# Designing a minibinder against organic hydroperoxide reductase OsmC/OhrA

Our target is the organic hydroperoxide reductase OsmC/OhrA.

Target sequence: MAQKESTGDGSEYEAGATAEGGRIRTDDGALSTALASPLAEHCTGLTPEQLLAAAFASCLHHAAVEAATGVTDESHTVQVKARARLARDPDGRYRAEVRATVGSVGLTRQQLTDLARGADRLWPFPSTGEPRHTLTVVPASAVTA

Starting binder sequence: SVDDLWDFVERAQRTDGRKKAMAEALELVAALVEMYREYAEEHPGDGDDAEELVELFRELADLFRDAIERLS

Structure prediction before any mutation:
């Protein structure tokens, strides 16, 4: 295992955040925002679903860029958007349902389908067990700049 | 705000590096774990639902950690 960046390895990829007073801030300061509170008369801020969607979109984007090398020369135009919903299964356990769209500029319908399938195949989550999430990856209708 | 979140995501997508994107995803999941831990502490009567959500987000954080190892 090579060091992943100039300063380290897996510990460089451990991340944290601080929650206090209805706000959240990542340790690196990249995101600082209010979170929605179910107890406030007025719920403002980001929801757990929005944060989860953003996390999946970021991870899937990396897989989609890799998949794009077999589909297009314009891999820098790859975009991933995601939506997430928290659902309870019949046993009362929570799971995440995530739907992502993957696209890139100038692709045909078949190329978009191939890109989405490639990104889904390269998704790095385990293929066995009973996952606490479902991920549906579909091609975008069109990519705009 | 919602706009701030998607600005963060768009900046991450422009930034090169598989490892960086996974680390940012882990940061977001860690934020969700902390949010629901705080909620559970503030609302002991609601603790079962909050604890189930914390467990979900911990399992997702573990999945992201495992993915980083496999992609390395």

None of these binders has been made or tested, so every structure and binding effect is a prediction.

1. We begin with three binder mutations: glutamine 13 to threonine, alanine 21 to isoleucine and arginine 70 to tryptophan. The glutamine touches the target's His61 and hydrogen-bonds to its Val80 backbone, the alanine grazes its Ser58, Cys59 and His62, and the arginine hydrogen-bonds to its Pro124 backbone. Our calculations indicate that the trio disfavors complex formation, so the starting design remains the running best. The isoleucine packs more closely, but both hydrogen bonds disappear. Lost bonding or crowding could be responsible, though we can't single out one mutation.

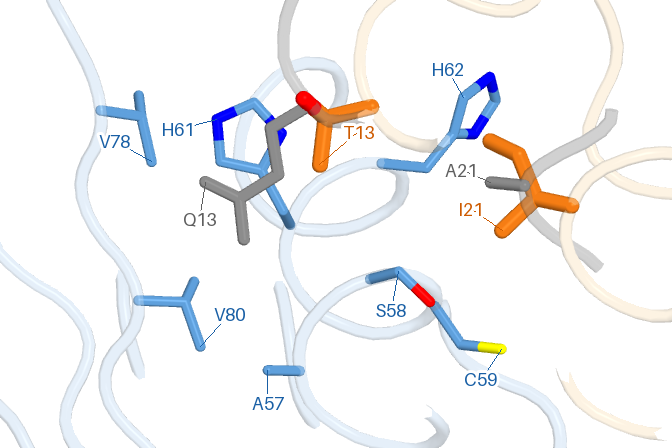
Glutamine 13 to threonine and alanine 21 to isoleucine, with old side chains gray, new ones orange, and target residues, including Ser58, His61, His62 and Val80, blue. The close-ups each come from a single predicted structure, whose polar contacts are dashed; a bond that most other predictions lack is treated as absent in the text.

2. Next is arginine 70 to glutamate, reversing the charge of the residue that bonds to the target's Pro124 backbone. Binding-wise, the variant is predicted to be unchanged, and we keep arginine. Glutamate finds no lasting partner, which suggests that this hydrogen bond is dispensable.

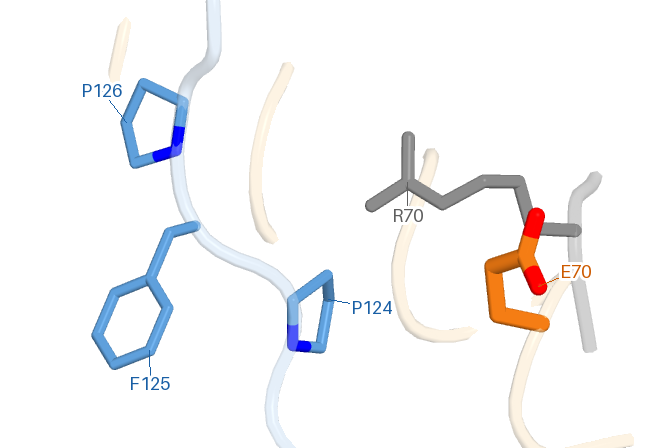
Arginine 70 to glutamate, beside the target's Pro124, Phe125 and Pro126.

3. Now take glutamate 34 to arginine, where the binder's second helix rests on the target's Ala19. I'd call this neutral for predicted binding, and it isn't retained. Arginine only brushes the target's Ala17 and Ala19, and neither offers a charge that would obviously favor one sign.

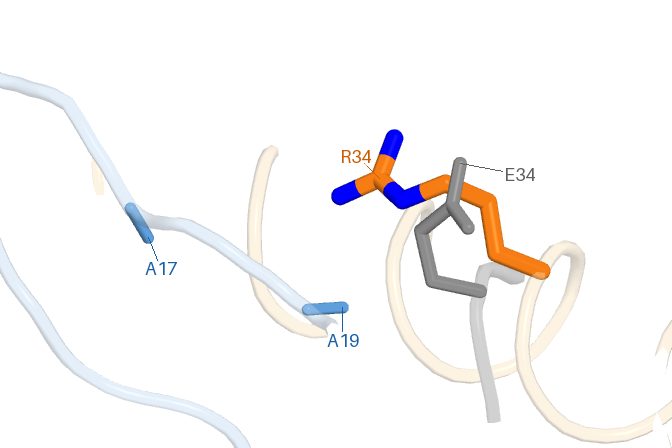
Glutamate 34 to arginine, near the target's Ala17 and Ala19.

4. This candidate combines serine 1 to alanine, valine 29 to aspartate and glutamate 38 to glutamine. The serine's backbone hydrogen-bonds to the target's Thr33, while the valine skims its Ala55 and the glutamate its Ala19 to Gly22 stretch. Our calculations indicate that the set disfavors binding, so we drop it. The Thr33 bond is lost, and aspartate makes no stable target contact. I suspect a cost for putting charge among hydrophobic neighbors, but that mutation isn't isolated.

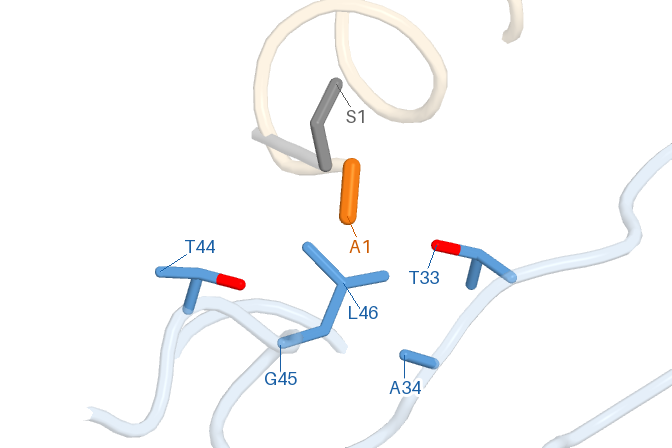
Serine 1 to alanine, near the target's Thr33, Ala34 and Leu46.

5. On the third helix, leucine 63 to alanine trims a side chain lying against the target's Phe125 and Pro126. Binding-wise, the modelled variant is about the same, and leucine stays. Alanine still reaches Phe125, so the extra contact with Pro126 seems to matter little.

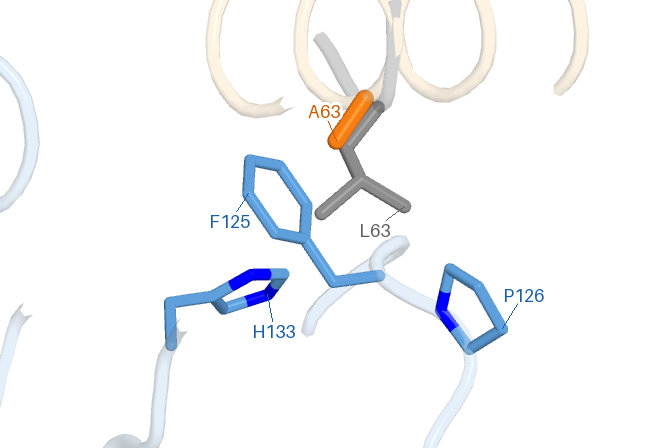
Leucine 63 to alanine, with the target's Phe125, Pro126 and His133.

6. Back on the second helix, methionine 22 to valine changes a residue touching the target's Cys59. I'd call this a predicted winner for binding, and it becomes the running best. Valine keeps Cys59 and adds the target's Pro124 and Phe125, while the backbone of binder Thr15 gains a hydrogen bond to target His62. A compact, less flexible hydrophobic group may let this region settle more snugly.

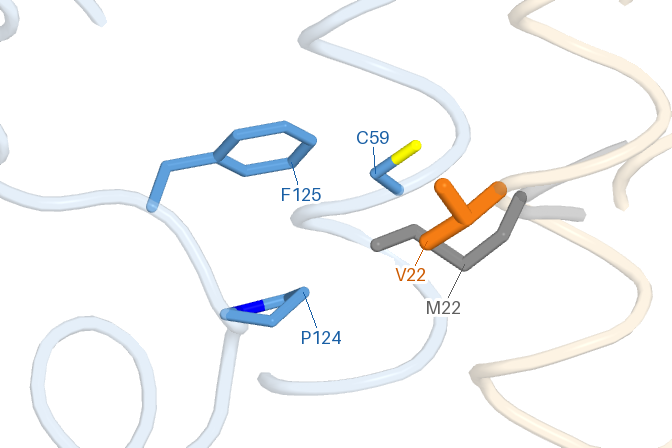
Methionine 22 to valine, with the target's Cys59, Pro124 and Phe125.

7. Here we have alanine 25 to aspartate, glutamate 52 to asparagine and glutamate 55 to aspartate. The originals touch the target's Ala55, Tyr94 and, faintly, Arg132, respectively. Our calculations indicate that the combination disfavors complex formation, and we discard it. Binder Asp25 gains a hydrogen bond to target Ser58, and binder Asn52 to the target's Gly92 backbone, but the first helix loses some packing. Stripping water from a charge beside Ala55 could cost more than the new bonds repay, although the other mutations may contribute.

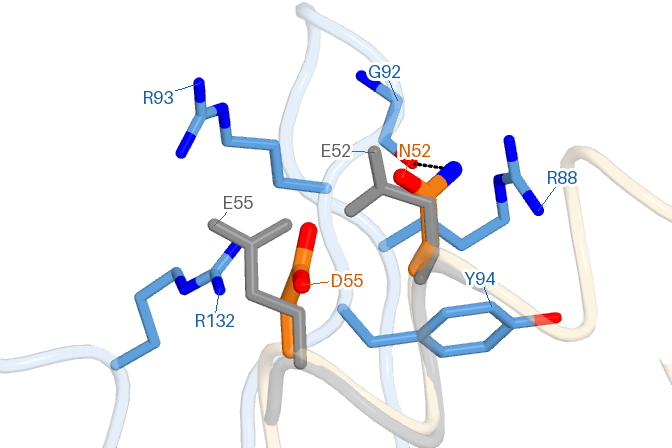
Glutamate 52 to asparagine and glutamate 55 to aspartate, near the target's Gly92, Tyr94 and Arg132.

8. Consider glutamate 38 to glutamine, glutamate 42 to methionine and glutamate 55 to leucine. The first now touches the target's Ala19 and Glu20 and bonds to its Gly21 backbone, the second has no regular partner, and the third grazes its Arg132. Binding-wise, we predict no real change, so the glutamates stay. Glutamine bonds to the Ala19 backbone instead. Neither new hydrophobic side chain engages the target, which may be why nothing is gained.

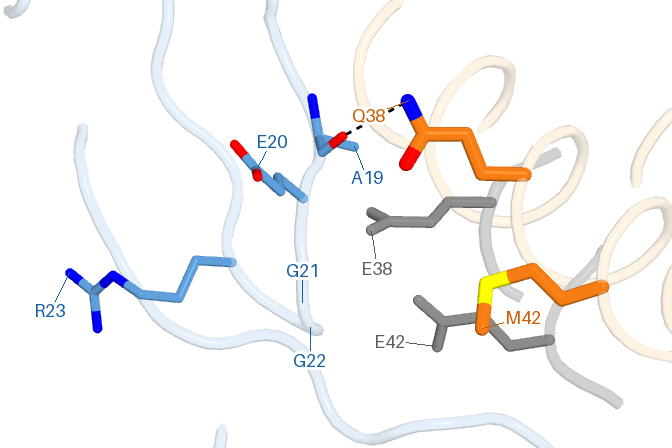
Glutamate 38 to glutamine and glutamate 42 to methionine, near the target's Ala19 through Arg23.

9. Glutamine 13 to methionine alters the first helix where it leans on the target's His61. I'd call it neutral in the predictions, and we leave it behind. Methionine keeps His61 and adds the target's Ser58 and a backbone hydrogen bond to its His62. Binder Ala12 loses its own bond to that histidine, so gains and losses may cancel.

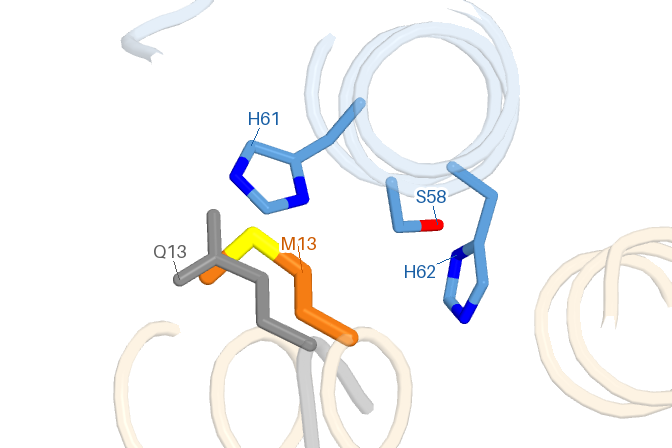
Glutamine 13 to methionine, with the target's Ser58, His61 and His62.

10. Nearby, alanine 21 to threonine enlarges a residue resting on the target's His62. Our calculations indicate that this is neutral toward complex formation, so alanine remains. Threonine hydrogen-bonds to His62 and touches the target's Ser58, but binder Arg18 and Val22 lose some packing. A new hydrogen bond need not help, since it often just replaces one with water.

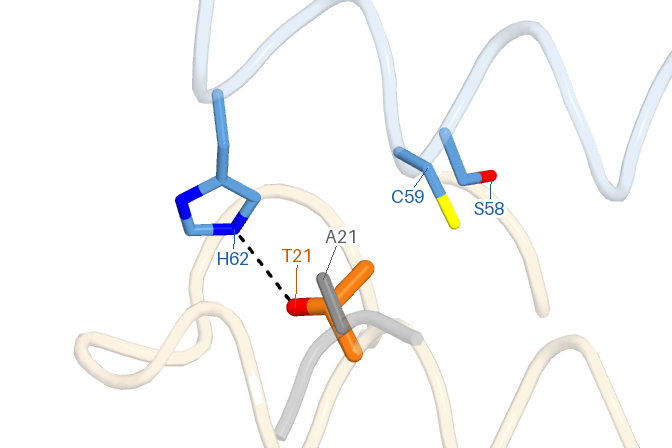
Alanine 21 to threonine, with the target's Ser58, Cys59 and His62.

11. Glutamate 59 to threonine replaces a third-helix residue that forms salt bridges with the target's Arg93 and Arg132. Binding-wise, the variant is computed to be unchanged, and we don't adopt it. Threonine still touches Arg132 without the charge pairing. Those bridges probably contribute little, as is common when water competes for the charges.

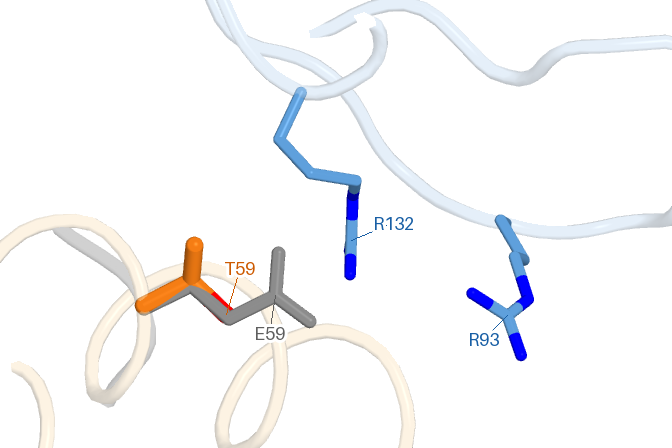
Glutamate 59 to threonine, beside the target's Arg93 and Arg132.

12. Farther along that helix, isoleucine 68 to alanine shortens a residue with no persistent target contact. I'd call this a predicted loser by a large margin, so isoleucine stays. Alanine picks up the target's Tyr13, while binder Arg18 loses its hold on the target's Ala63 and Leu122. The local contacts don't explain so large an effect. Perhaps isoleucine supports the packing between the binder's own helices.

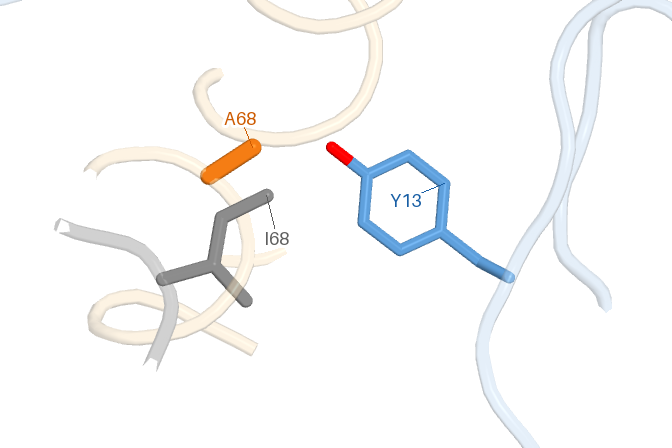
Isoleucine 68 to alanine, near the target's Tyr13.

13. Alanine 31 to valine adds bulk where the second helix meets Ile24, on a target strand. Our calculations indicate no real effect on complex formation, and we keep alanine. Valine reaches the target's Leu51 as well as Ile24, so there seems to be room for a little more side chain, though no reward.

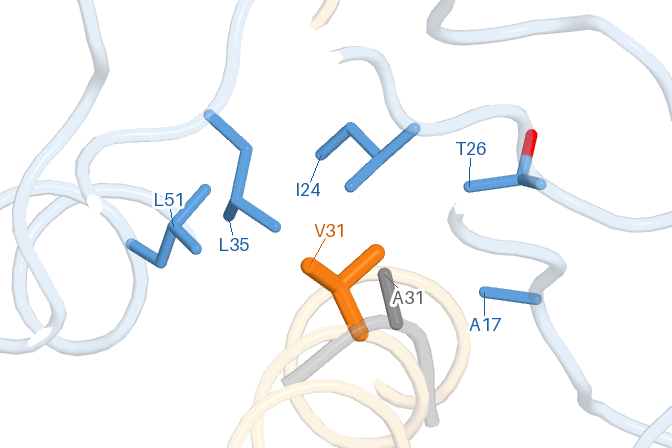
Alanine 31 to valine, with the target's Ile24, Leu35 and Leu51.

14. Leucine 53 to valine shortens a third-helix residue touching the target's Pro38 and Tyr94. Binding-wise, the variant is predicted to be impaired, and we set it aside. Valine holds Tyr94 but no longer reaches Pro38. Leucine's length probably helps span these two parts of the target, and it also suits a helix better.

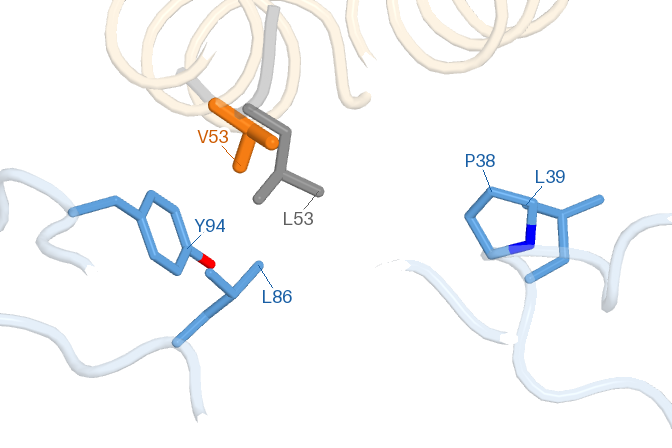
Leucine 53 to valine, with the target's Pro38, Leu39 and Tyr94.

15. With alanine 31 to tryptophan, we return to the small residue facing the target's Ile24. I'd call this a loser for modelled binding, and alanine stays. The ring touches the target's Ala17 and Ile24, but binder Ala12, Arg18 and Val22 lose contacts. Since valine is tolerated, I infer a size limit beyond which the helix is displaced.

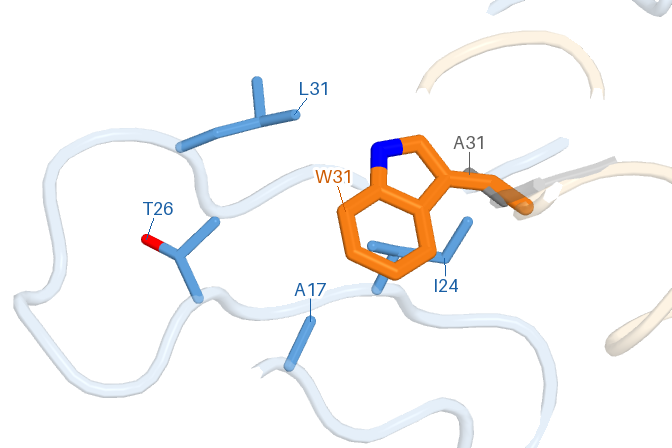
Alanine 31 to tryptophan, with the target's Ala17, Ile24 and Thr26.

16. Now we combine leucine 26 to tyrosine, glutamate 27 to serine and leucine 56 to glutamate. On the target, the first grazes Ala15, the second touches Ala15 and Thr26 near the like-charged Asp28, and the third lies against Tyr94, Arg95 and Arg132. Our calculations indicate that this candidate disfavors complex formation, so it is dropped. Tyrosine finds no steady partner, and serine bonds to the Ala15 backbone. The new glutamate forms a salt bridge with Arg95 and hydrogen bonds to the target's His133 and Ala96 backbone. Burying its charge may outweigh those gains, but we can't apportion the blame.

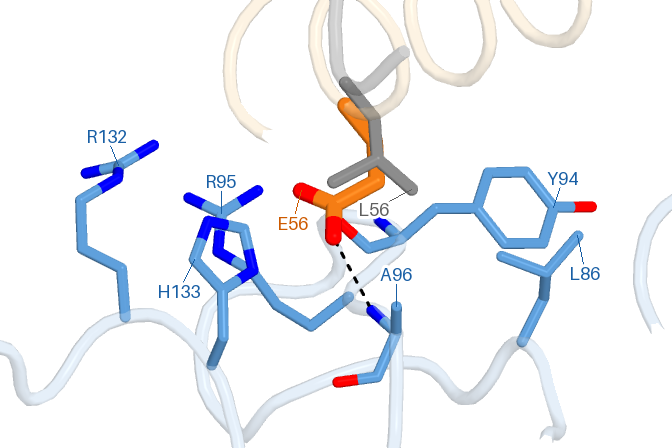
Leucine 56 to glutamate, with the target's Tyr94, Arg95, Ala96 and His133.

17. Tyrosine 36 to glutamine replaces a second-helix ring resting on the target's Pro38 and Pro48. Binding-wise, the variant is predicted to be improved, and it joins valine 22 in the running best. Glutamine hydrogen-bonds to the target's Ser37. Binder Tyr39 also gains a bond to the target's Leu39 backbone, and binder Leu32 reaches target Leu35. A slimmer polar side chain may fit this target loop more closely.

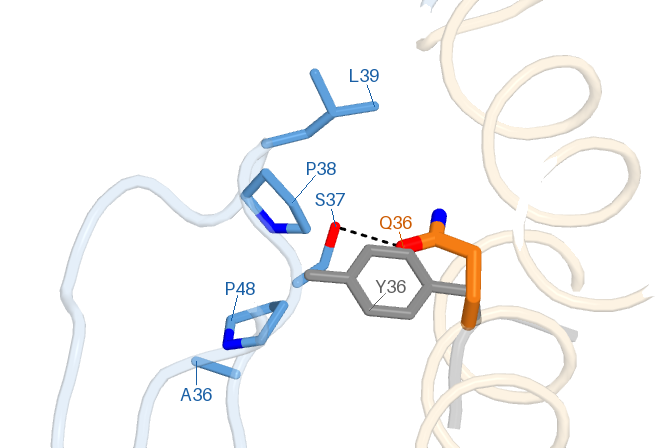
Tyrosine 36 to glutamine, with the target's Ser37, Pro38 and Pro48.

18. Next come valine 2 to leucine, arginine 18 to methionine and aspartate 49 to glutamate. Valine touches the target's Leu46. Arginine lies against its His62, Ala63 and Leu122, bonding to the Leu122 backbone and pairing with its Glu66. Aspartate touches its Leu39 and pairs with its Arg88. I'd call the set a predicted winner, and all three enter the running best. Leucine keeps the same partner. Methionine trades Glu66 and Leu122 for the target's Cys59, Trp123 and Pro124, while glutamate retains the Arg88 bridge and adds packing and hydrogen bonding with target Tyr94. Better hydrophobic fit and longer reach are both plausible reasons, and neither is isolated.

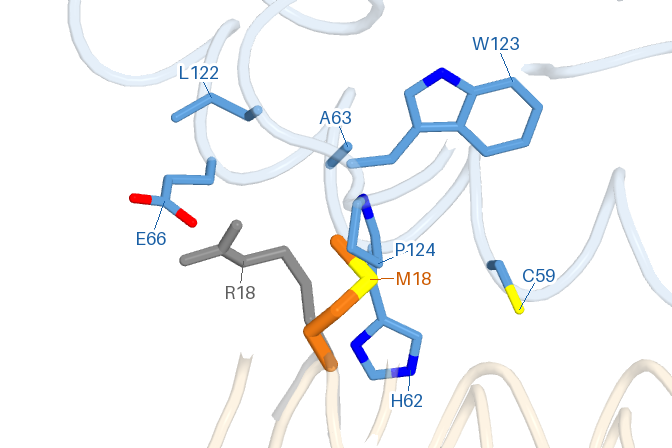
Arginine 18 to methionine, with the target's Cys59, His62, Glu66, Trp123 and Pro124.

19. Lysine 20 to aspartate reverses a second-helix charge lying against the target's Tyr13. Our calculations indicate that this is neutral toward complex formation, and lysine stays. Aspartate has no lasting target contact, suggesting that lysine's touch on the ring adds little.

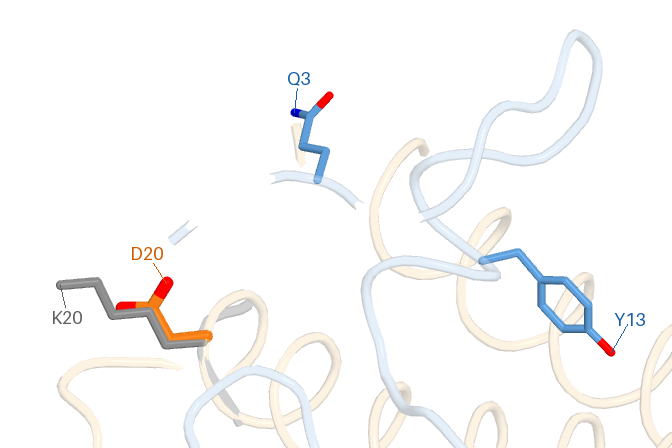
Lysine 20 to aspartate, near the target's Gln3 and Tyr13.

The best design overall is therefore candidate 18, predicted to bind far better than the start. It carries valine 2 to leucine, arginine 18 to methionine, methionine 22 to valine, tyrosine 36 to glutamine and aspartate 49 to glutamate.

Final binder sequence: SLDDLWDFVERAQRTDGMKKAVAEALELVAALVEMQREYAEEHPGDGDEAEELVELFRELADLFRDAIERLS

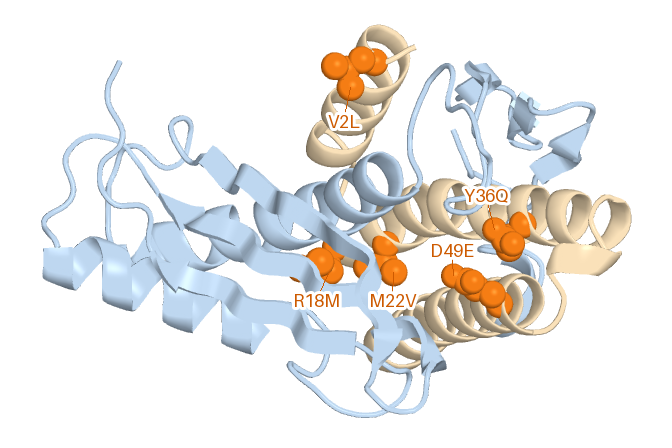
The whole final complex, with the target pale blue, the binder pale orange and the mutated side chains as orange spheres.

So what does this target want? The predictions favor a broad hydrophobic face, with binder Leu5, Leu28, Leu32, Leu60 and Phe64 covering the target helix from Pro48 to Phe56. They favor compact valine at binder position 22, beside the target's Cys59 and Phe125, polar glutamine at 36 for the target's Ser37, and leucine's reach at 53. Methionine at 18, glutamate at 49 and leucine at 2 are favored as a group. Binder Ile68 is worth preserving, possibly for the fold itself.

The predictions argue against shortening binder positions 53 or 68, or putting a large ring at 31. More tentatively, because those mutations come in combinations, they discourage acidic residues at the hydrophobic positions 25, 29 and 56. Changing the charge at 20, 34, 59 or 70 alone makes little computed difference, and an added hydrogen bond or salt bridge is no guarantee of better predicted binding.